Substitutions in a minibinder against archaeal ribonuclease P protein component 1

The target was ribonuclease P protein component 1 from Archaea: MINRSNVLMHEFIGLEAKVAECACKEMKGISGRVVDETKNTLVICTSRGEKTIPKKGSVFCLKLGNAFVKVDGNRIAMRSHDRPKKLL

The starting minibinder had this sequence: PSEVQRLLAVAAEVLQRLREAVAAGAEPAEQIRIFRELQDVSLDIEDAIEEEGASEESRELLEELHRQKRAFVKGEPLPPFDPEEFQRRVAAQ

A model of the two together, with the target as the first chain:
């Protein structure tokens, strides 16, 4: 189960998300379901289409059950670098 | 073959398993497990590209995989996919 203690160790695809802060003010407030995650971005599906949001310089609110958790985008870019050794 | 080529070949196999599971109406949990394998390999491909570089064609092959993943998450029909053609394109790198 995903919670505040382990949220940074989980993949975010499928979660509802909102861009709480972004260096690009135009992207602040974008909300929807995360449909893809790359090393450096989250792709959020909104009613008006898919929006690609940079992780660095952004803060996301992720819905976990009935609660929202703020996640610093800089931390999740670093966390994705730590996964590859489990596949080999 | 390069690590990018190796991982692309693995990703194509995983994608085919996902596509077969979707077509067969497999339990959602099974489909999600296969999807997570595909996502993990896709991230490994990105790491490998960062480490060793990749041709324009290899980058296009990765983008094709991303389009499949996005369609799956959205619940849309998966784009057409020819696994034999994909593997031939991977091998030609």
């Amino acid at each position: 189960m995903i919670n505040r203690s382990n949220v940074l160790m989980h993949e975010f695809i499928g979660l509802e998300a909102k861009v709480a802060e972004c260096a690009c003010k135009e992207m602040k407030g974008i909300s929807g379901r995360v449909v893809d995650e790359t090393k450096n971005t989250l792709v959020i599906c909104t009613s008006r289409g898919e929006k690609t949001i940079p992780k660095k310089g952004s803060v996301f609110c992720l819905k976990l059950g009935n609660a929202f958790v703020k996640v610093d985008g800089n931390r999740i870019a670093m966390r994705s670098h730590d996964r590859p050794k489990k596949l080999l | 073959p390069s690590e990018v080529q190796r991982l692309l070949a693995v990703a194509a196999e995983v994608l085919q398993r996902l596509r077969e599971a979707v077509a067969a109406g497999a339990e959602p949990a099974e489909q999600i497990r296969i999807f997570r394998e595909l996502q993990d390999v896709s991230l490994d491909i990105e790491d490998a590209i960062e480490e060793e570089g990749a041709s324009e064609e290899s980058r296009e092959l990765l983008e094709e995989l991303h389009r499949q993943k996005r369609a799956f998450v959205k619940g849309e029909p998966l784009p057409p996919f020819d696994p034999e053609e994909f593997q031939r394109r991977v091998a030609a790198q």

All structures here were computed models of the two proteins together, and every binding outcome was a prediction rather than a measurement.

The first candidate combined E46R, D47A and E50R in the binder's second helix, and predicted affinity decreased. In the starting design, binder Glu46 lay against target Thr38 and binder Glu50 formed a salt bridge with target Lys39, while binder Asp47 had no steady partner. The candidate could not be placed reliably on the target, so its contacts were unknown. Removing three acids and adding two arginines near a lysine probably spoiled the charge match.

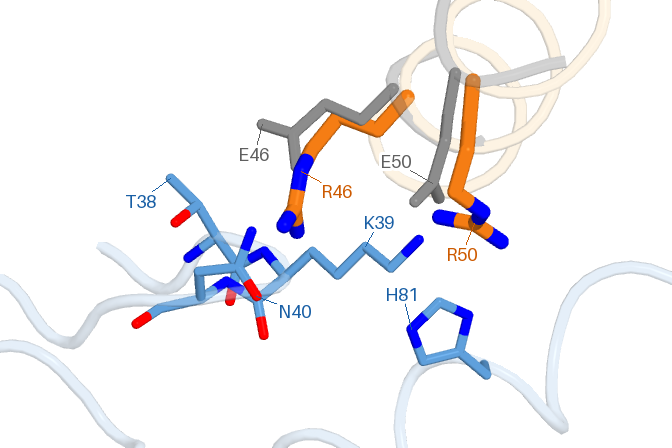
E46R and E50R overlaid on the earlier pose near target Thr38, Lys39, Asn40 and His81, with old side chains gray, new ones orange and target residues blue. Dashes in these pictures mark polar contacts in a single prediction; the description keeps to bonds found in a majority of the models.

D40R, made alone in the same helix, left predicted binding about unchanged. Binder Asp40 had sat near target Glu11, an unfavorable pairing of like charges. Reversing the charge might have been expected to help, but the model gave no dependable arrangement to show why it did not. The starting design remained the best so far.

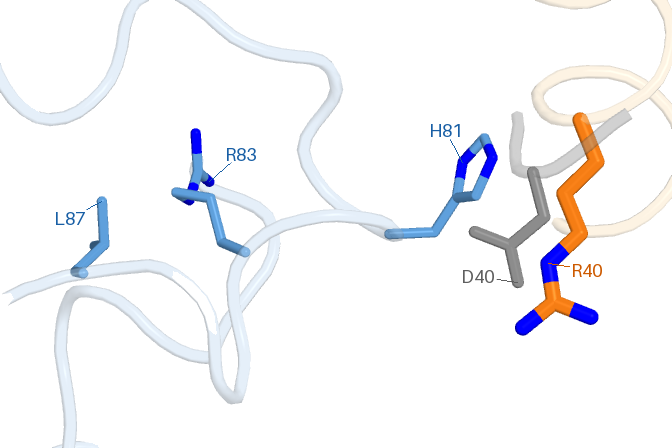
D40R with target His81, Arg83 and Leu87.

Next came F35V, D40Q, E46Y and V73W, which together gave a predicted loss. Binder Phe35 and Val73, from the second and third helices, had both rested on target Ile13. Val73 also touched target Val35 and made a backbone hydrogen bond to target Arg33. Shrinking one hydrophobic side chain and enlarging the other may have upset this fit, although the new pose was uncertain and the substitutions at 40 and 46 could also have contributed.

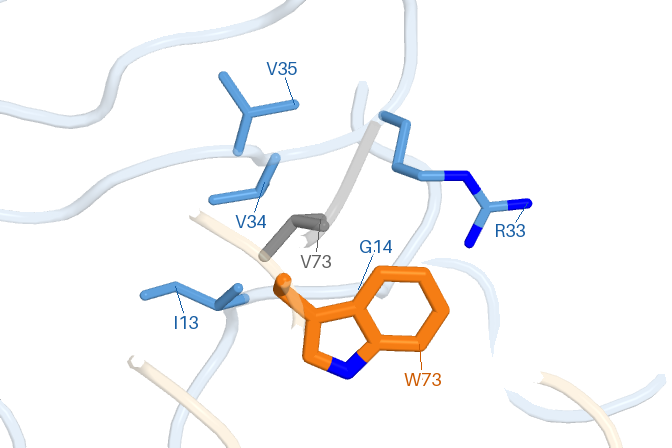
V73W with target Ile13, Gly14, Arg33, Val34 and Val35.

With the single substitution D44Q in the second helix, predicted affinity increased. Binder Asp44 had made no steady contact, and the neutral Gln44 only grazed target Ser80. The clearer changes lay elsewhere: binder Arg70 now leaned on target Val43, and binder Asp40 was no longer close to target Glu11. This suggested that the benefit came from a shift in how the binder sat. The candidate became the best design so far.

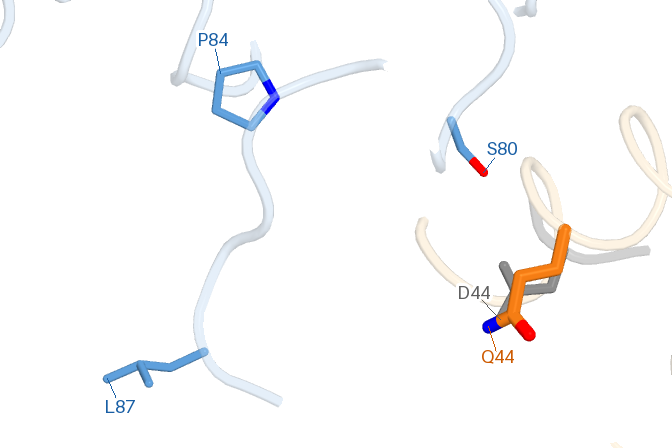
D44Q with target Ser80, Pro84 and Leu87.

Adding D40I, E50D and V73E to that design produced a large predicted loss. Binder Asp40 had lacked a steady partner, whereas binder Glu50 had formed salt bridges with target Lys39 and Arg79. V73E put a charge where valine had covered target Ile13 and Val35. Burying a carboxylate against nonpolar groups is costly, making this a plausible cause, but no reliable complex emerged and the substitution was not tested alone.

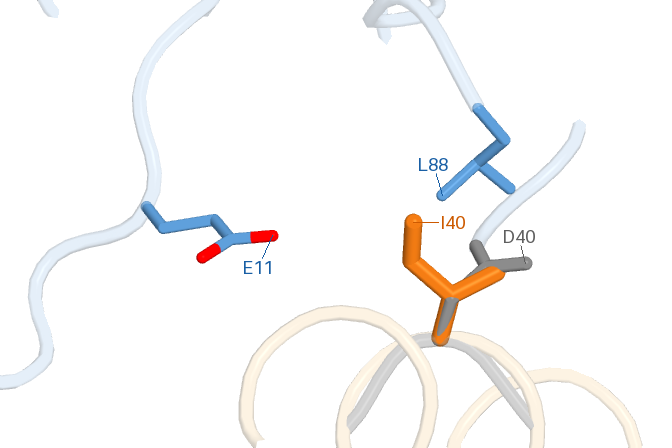
D40I overlaid on the earlier pose near target Glu11 and Leu88.

The combination of F35I, E46H and K69R made predicted binding much weaker. Each replaced residue had been in contact: binder Phe35 with target Ile13, binder Glu46 with target Thr38 and the backbone of Lys39, and binder Lys69, on the third helix, through a salt bridge with target Asp36. The new contacts could not be established. Isoleucine stayed hydrophobic and arginine stayed positive, so altered shape may have mattered, or histidine may have failed to replace the glutamate's hydrogen bond.

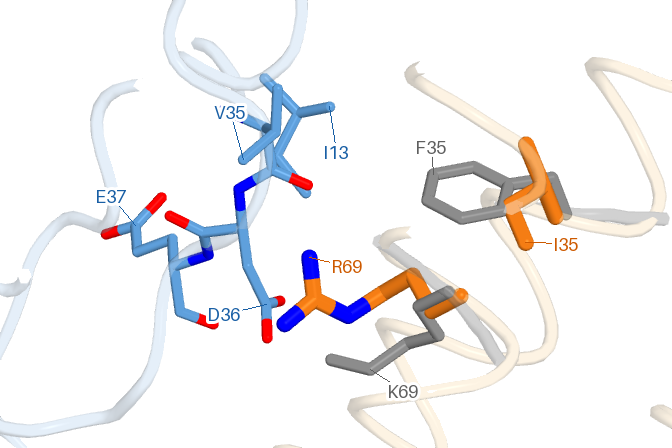
K69R and F35I overlaid on the earlier pose near target Ile13, Val35, Asp36 and Glu37.

E50S was then tried alone, and predicted affinity decreased. Binder Glu50 had paired with target Lys39 and Arg79 and also lain against that arginine. Serine is short and uncharged and cannot form a salt bridge. Although the candidate's placement was uncertain, this isolated substitution suggested that an acid at position 50 was useful.

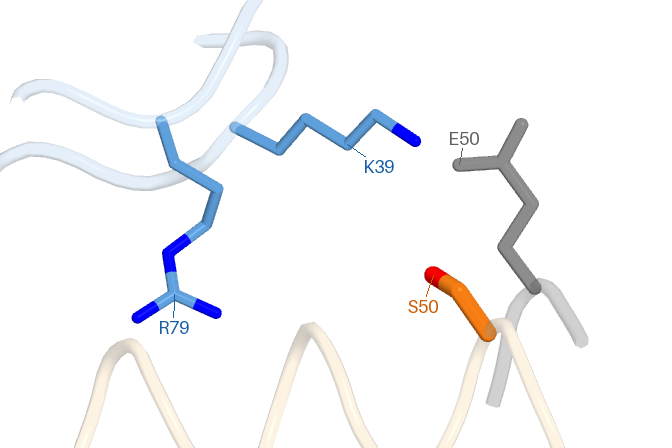
E50S with target Lys39 and Arg79.

A candidate carrying D40E, E50D and E60R gave a predicted gain. The shorter binder Asp50 kept the salt bridge with target Lys39 and nestled against it, while giving up target Arg79. Neither binder Glu40 nor Arg60, on the third helix, made a steady contact, and the gain could not be assigned to one substitution. E50D had earlier been part of a large predicted loss, which showed how little a combined result said about each member. All three substitutions were carried forward.

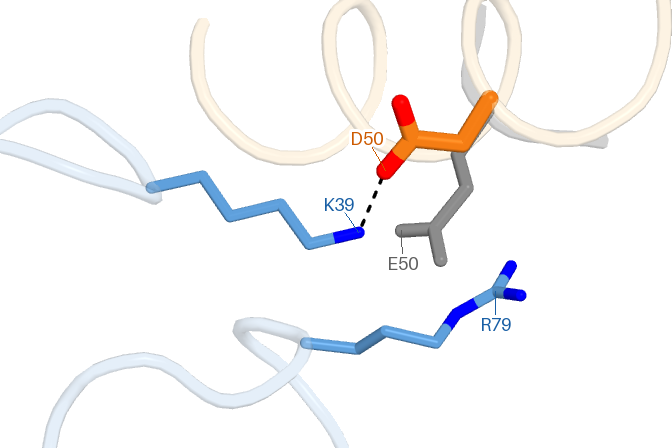
E50D with target Lys39 and Arg79.

When E46G, D50W and E51D were introduced into the second helix, predicted affinity fell sharply. Binder Glu46 had lain against target Thr38 and Lys39 and hydrogen bonded to the backbone of the latter, and binder Asp50 had paired with the same lysine. Binder Glu51 had no steady partner. The model did not settle on a pose. Glycine removed a side chain and may have loosened the helix, while tryptophan replaced a small acid with a bulky neutral ring, so the hold on this target loop probably suffered.

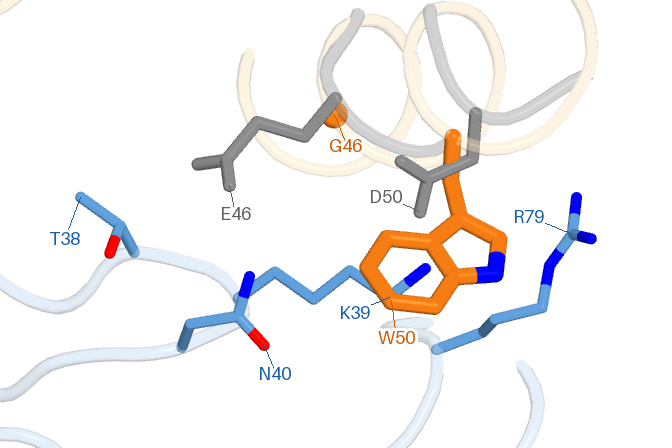
D50W and E46G overlaid on the earlier pose near target Thr38, Lys39, Asn40 and Arg79.

Q44W, D50E and P83L together brought a large predicted loss. Binder Gln44 and Pro83, the latter in the fourth helix, had no steady contacts at this stage, and D50E restored a residue that had paired with target Lys39 in earlier designs. The old contacts therefore explained little, and no trustworthy new ones were available. One possibility was that tryptophan was too large for the space beside the target's C-terminal loop.

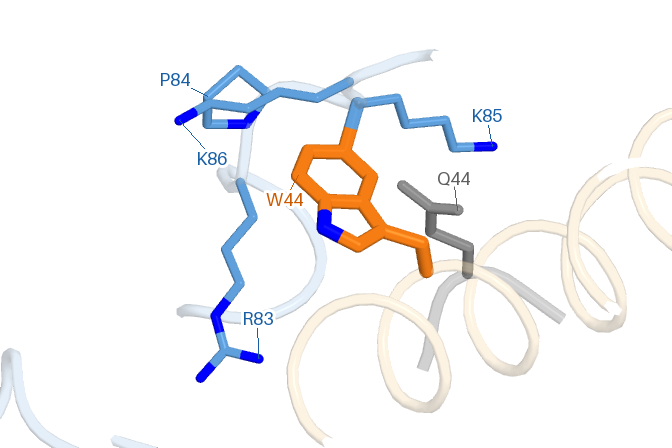
Q44W with target Arg83, Pro84, Lys85 and Lys86.

The next candidate carried R36T, E46R, E51R and K74Q, and its predicted binding was much weaker. Binder Arg36 had formed a salt bridge with target Glu11. Binder Lys74, on the third helix, had stretched across target Val35 and Cys45 and paired with target Glu50. Neutral replacements could keep neither bridge, and the arginines added positive charge to the stretch of helix facing target Lys39. Any of these effects could have contributed, as the new complex was poorly defined.

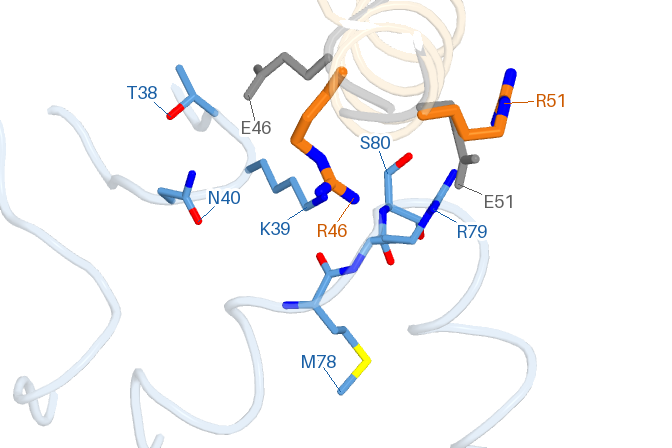
E46R and E51R overlaid on the earlier pose, with target residues including Thr38, Lys39 and Arg79.

With A23P, Q39R, L43F and K74L, predicted affinity decreased greatly. Binder Gln39 had touched target Ile13 and hydrogen bonded to the backbone of target Glu37, while binder Leu43 had fitted against target Thr38 and Ser80. Larger side chains may have crowded these sites, though no reliable pose confirmed it. Leucine at 74 also lacked the charge for a salt bridge, and proline at 23, a position without steady target contact, risked distorting the first helix.

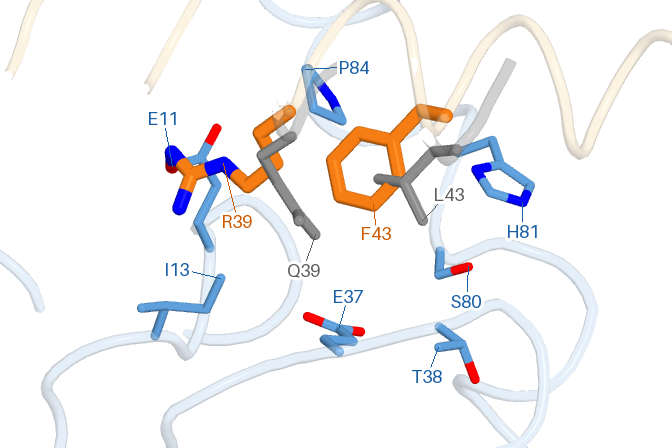
Q39R and L43F with target residues including Ile13, Glu37, Thr38 and Ser80.

E27P, R36E, V41A and R67Q, made together, gave stronger predicted binding. None of the new residues, in a loop and the second and third helices, steadily touched the target, and R36E removed the salt bridge to target Glu11. The contacts did not explain the gain, although they showed that this bridge was dispensable in this setting. The candidate became the best design so far.

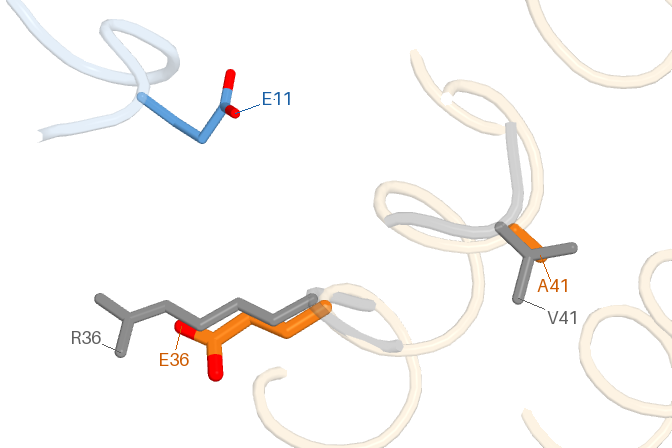
R36E and V41A with target Glu11.

On that background, F35I, K69Q and K74M caused a large predicted loss. Binder Lys69 and Lys74 had paired with target Asp36 and Glu50, respectively, and binder Phe35 had covered target Ile13. The candidate had no dependable placement. Glutamine and methionine retained much of lysine's length without its charge, so lost salt bridges were a reasonable explanation, but the missing aromatic ring could also have mattered.

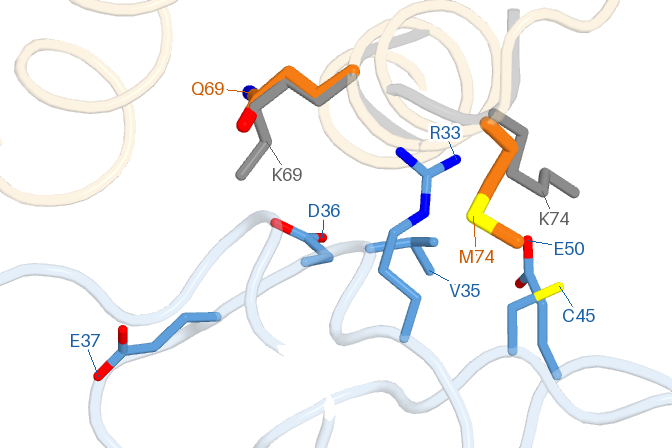
K74M and K69Q overlaid on the earlier pose, with target residues including Val35, Asp36, Cys45 and Glu50.

Another candidate combined E46A, D47N, R70M and K74L, and predicted affinity dropped steeply. Binder Arg70 had lain over target Val35 and Val43 while forming salt bridges with target Asp36 and Glu50, and binder Lys74 had shared the latter acid. Binder Glu46 and Asp47 had engaged target Lys39 through its backbone and its charge, respectively. The resulting pose was uncertain, but none of the replacements was charged, which probably weakened the polar pairing on both helices.

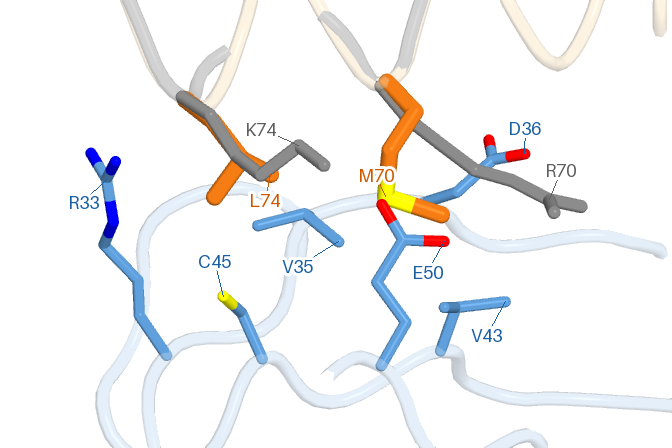
R70M and K74L overlaid on the earlier pose, with target residues including Val35, Asp36, Val43 and Glu50.

S42A, R70F and K74L made predicted binding far weaker. Binder Ser42 had no steady contact, so suspicion fell on the two basic residues, though the new contacts were unresolved. The target strands they faced mixed nonpolar Val35, Val43 and Cys45 with acidic Asp36 and Glu50. Arginine and lysine suit such a surface because they carry a charged tip on a hydrocarbon stem, whereas phenylalanine and leucine could offer only the nonpolar part.

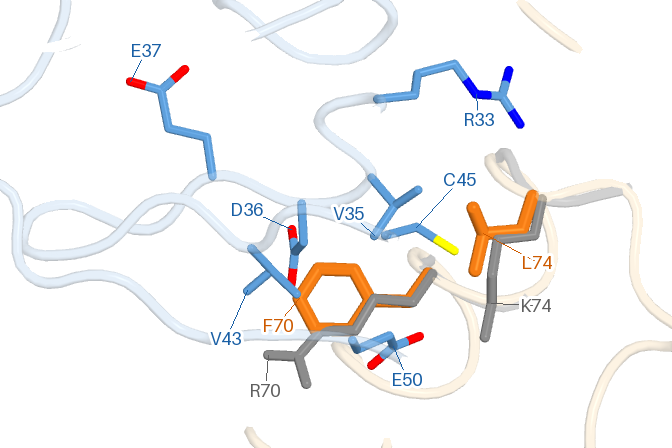
R70F and K74L with target residues including Val35, Asp36, Val43, Cys45 and Glu50.

After E37Q, A54G and E84A were introduced, predicted affinity increased. None of the old residues had steadily contacted the target. Binder Gln37, in the second helix, just brushed target Leu88, and binder Gly54 and Ala84, in a loop and the fourth helix, found no partners. Elsewhere, binder Glu40 gained a hydrogen bond to the backbone of target Lys86 and contact with target Leu88, and binder Leu43 met target Arg83. Closer engagement of the target's C-terminal loop may have accounted for the gain. All three substitutions were kept.

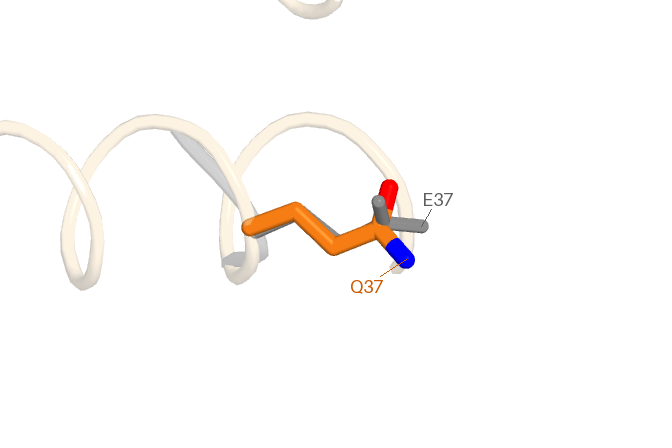
E37Q, with the old binder overlaid on the new pose and no target residue close enough to be drawn.

A candidate with L43V, D47K, R70Y and F72S gave a large predicted loss. Binder Asp47 had by now formed salt bridges with target Lys39, Arg83 and Lys85, so lysine there probably met repulsion. Valine shortened the side chain that had reached target Thr38 and Arg83, and tyrosine could not reproduce the salt bridges of binder Arg70. Binder Phe72 had no steady target contact but might have supported the fold. With the substitutions combined and the pose unreliable, these effects could not be separated.

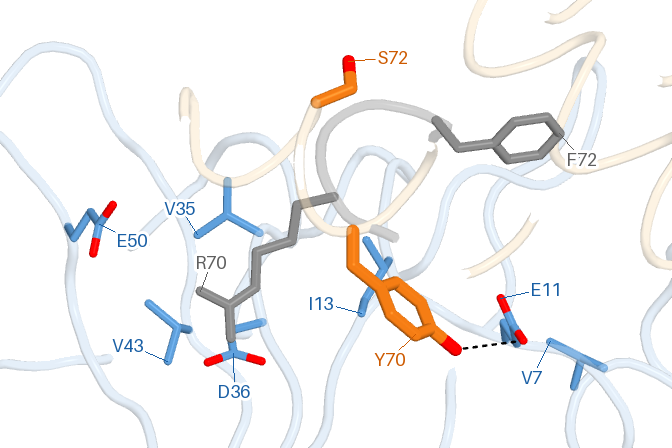
R70Y and F72S with target residues including Ile13, Val35, Asp36, Val43 and Glu50.

The best design overall carried E27P, R36E, E37Q, D40E, V41A, D44Q, E50D, A54G, E60R, R67Q and E84A. Its interface was modeled with confidence, and its predicted binding was much stronger than that of the starting design.

Its sequence was: PSEVQRLLAVAAEVLQRLREAVAAGAPPAEQIRIFEQLQEASLQIEDAIDEEGGSEESRRLLEELHQQKRAFVKGEPLPPFDPAEFQRRVAAQ

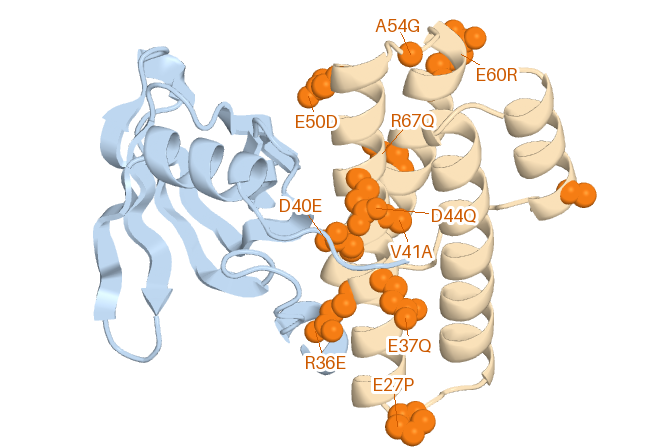
The whole final complex, with the target pale blue, the binder pale orange and side chains that differ from the start as orange spheres.

The predictions favored a binder with two differently charged helices at the interface. On the second helix, acids faced the target's basic loops. Binder Glu46, Asp47 and Asp50 gathered around target Lys39, with Asp47 also reaching target Arg83 and Lys85, while binder Glu40 paired with target Arg83 and binder Glu51 with target Lys85. Position 44 was an exception, since neutral glutamine was preferred to aspartate and ended up hydrogen bonded to the backbone of target Lys86. On the third helix, the long basic side chains of binder Lys69, Arg70 and Lys74 met the strand surface bearing target Asp36 and Glu50, the latter two also covering its nonpolar residues.

The favored designs also kept closely fitting hydrophobic groups, with binder Phe35 and Val73 on target Ile13 and binder Leu43 on target Thr38, along with the hydrogen bond from binder Gln39 to the target backbone. The predictions argued against removing the acid at 50 and, less directly because the substitutions came in groups, against positive charges at 46, 47 or 50, neutral residues at 69, 70 or 74, and added bulk or charge at 73. Every predicted gain preserved the chemistry of these core contacts and came largely with substitutions at positions that had no steady target contact beforehand.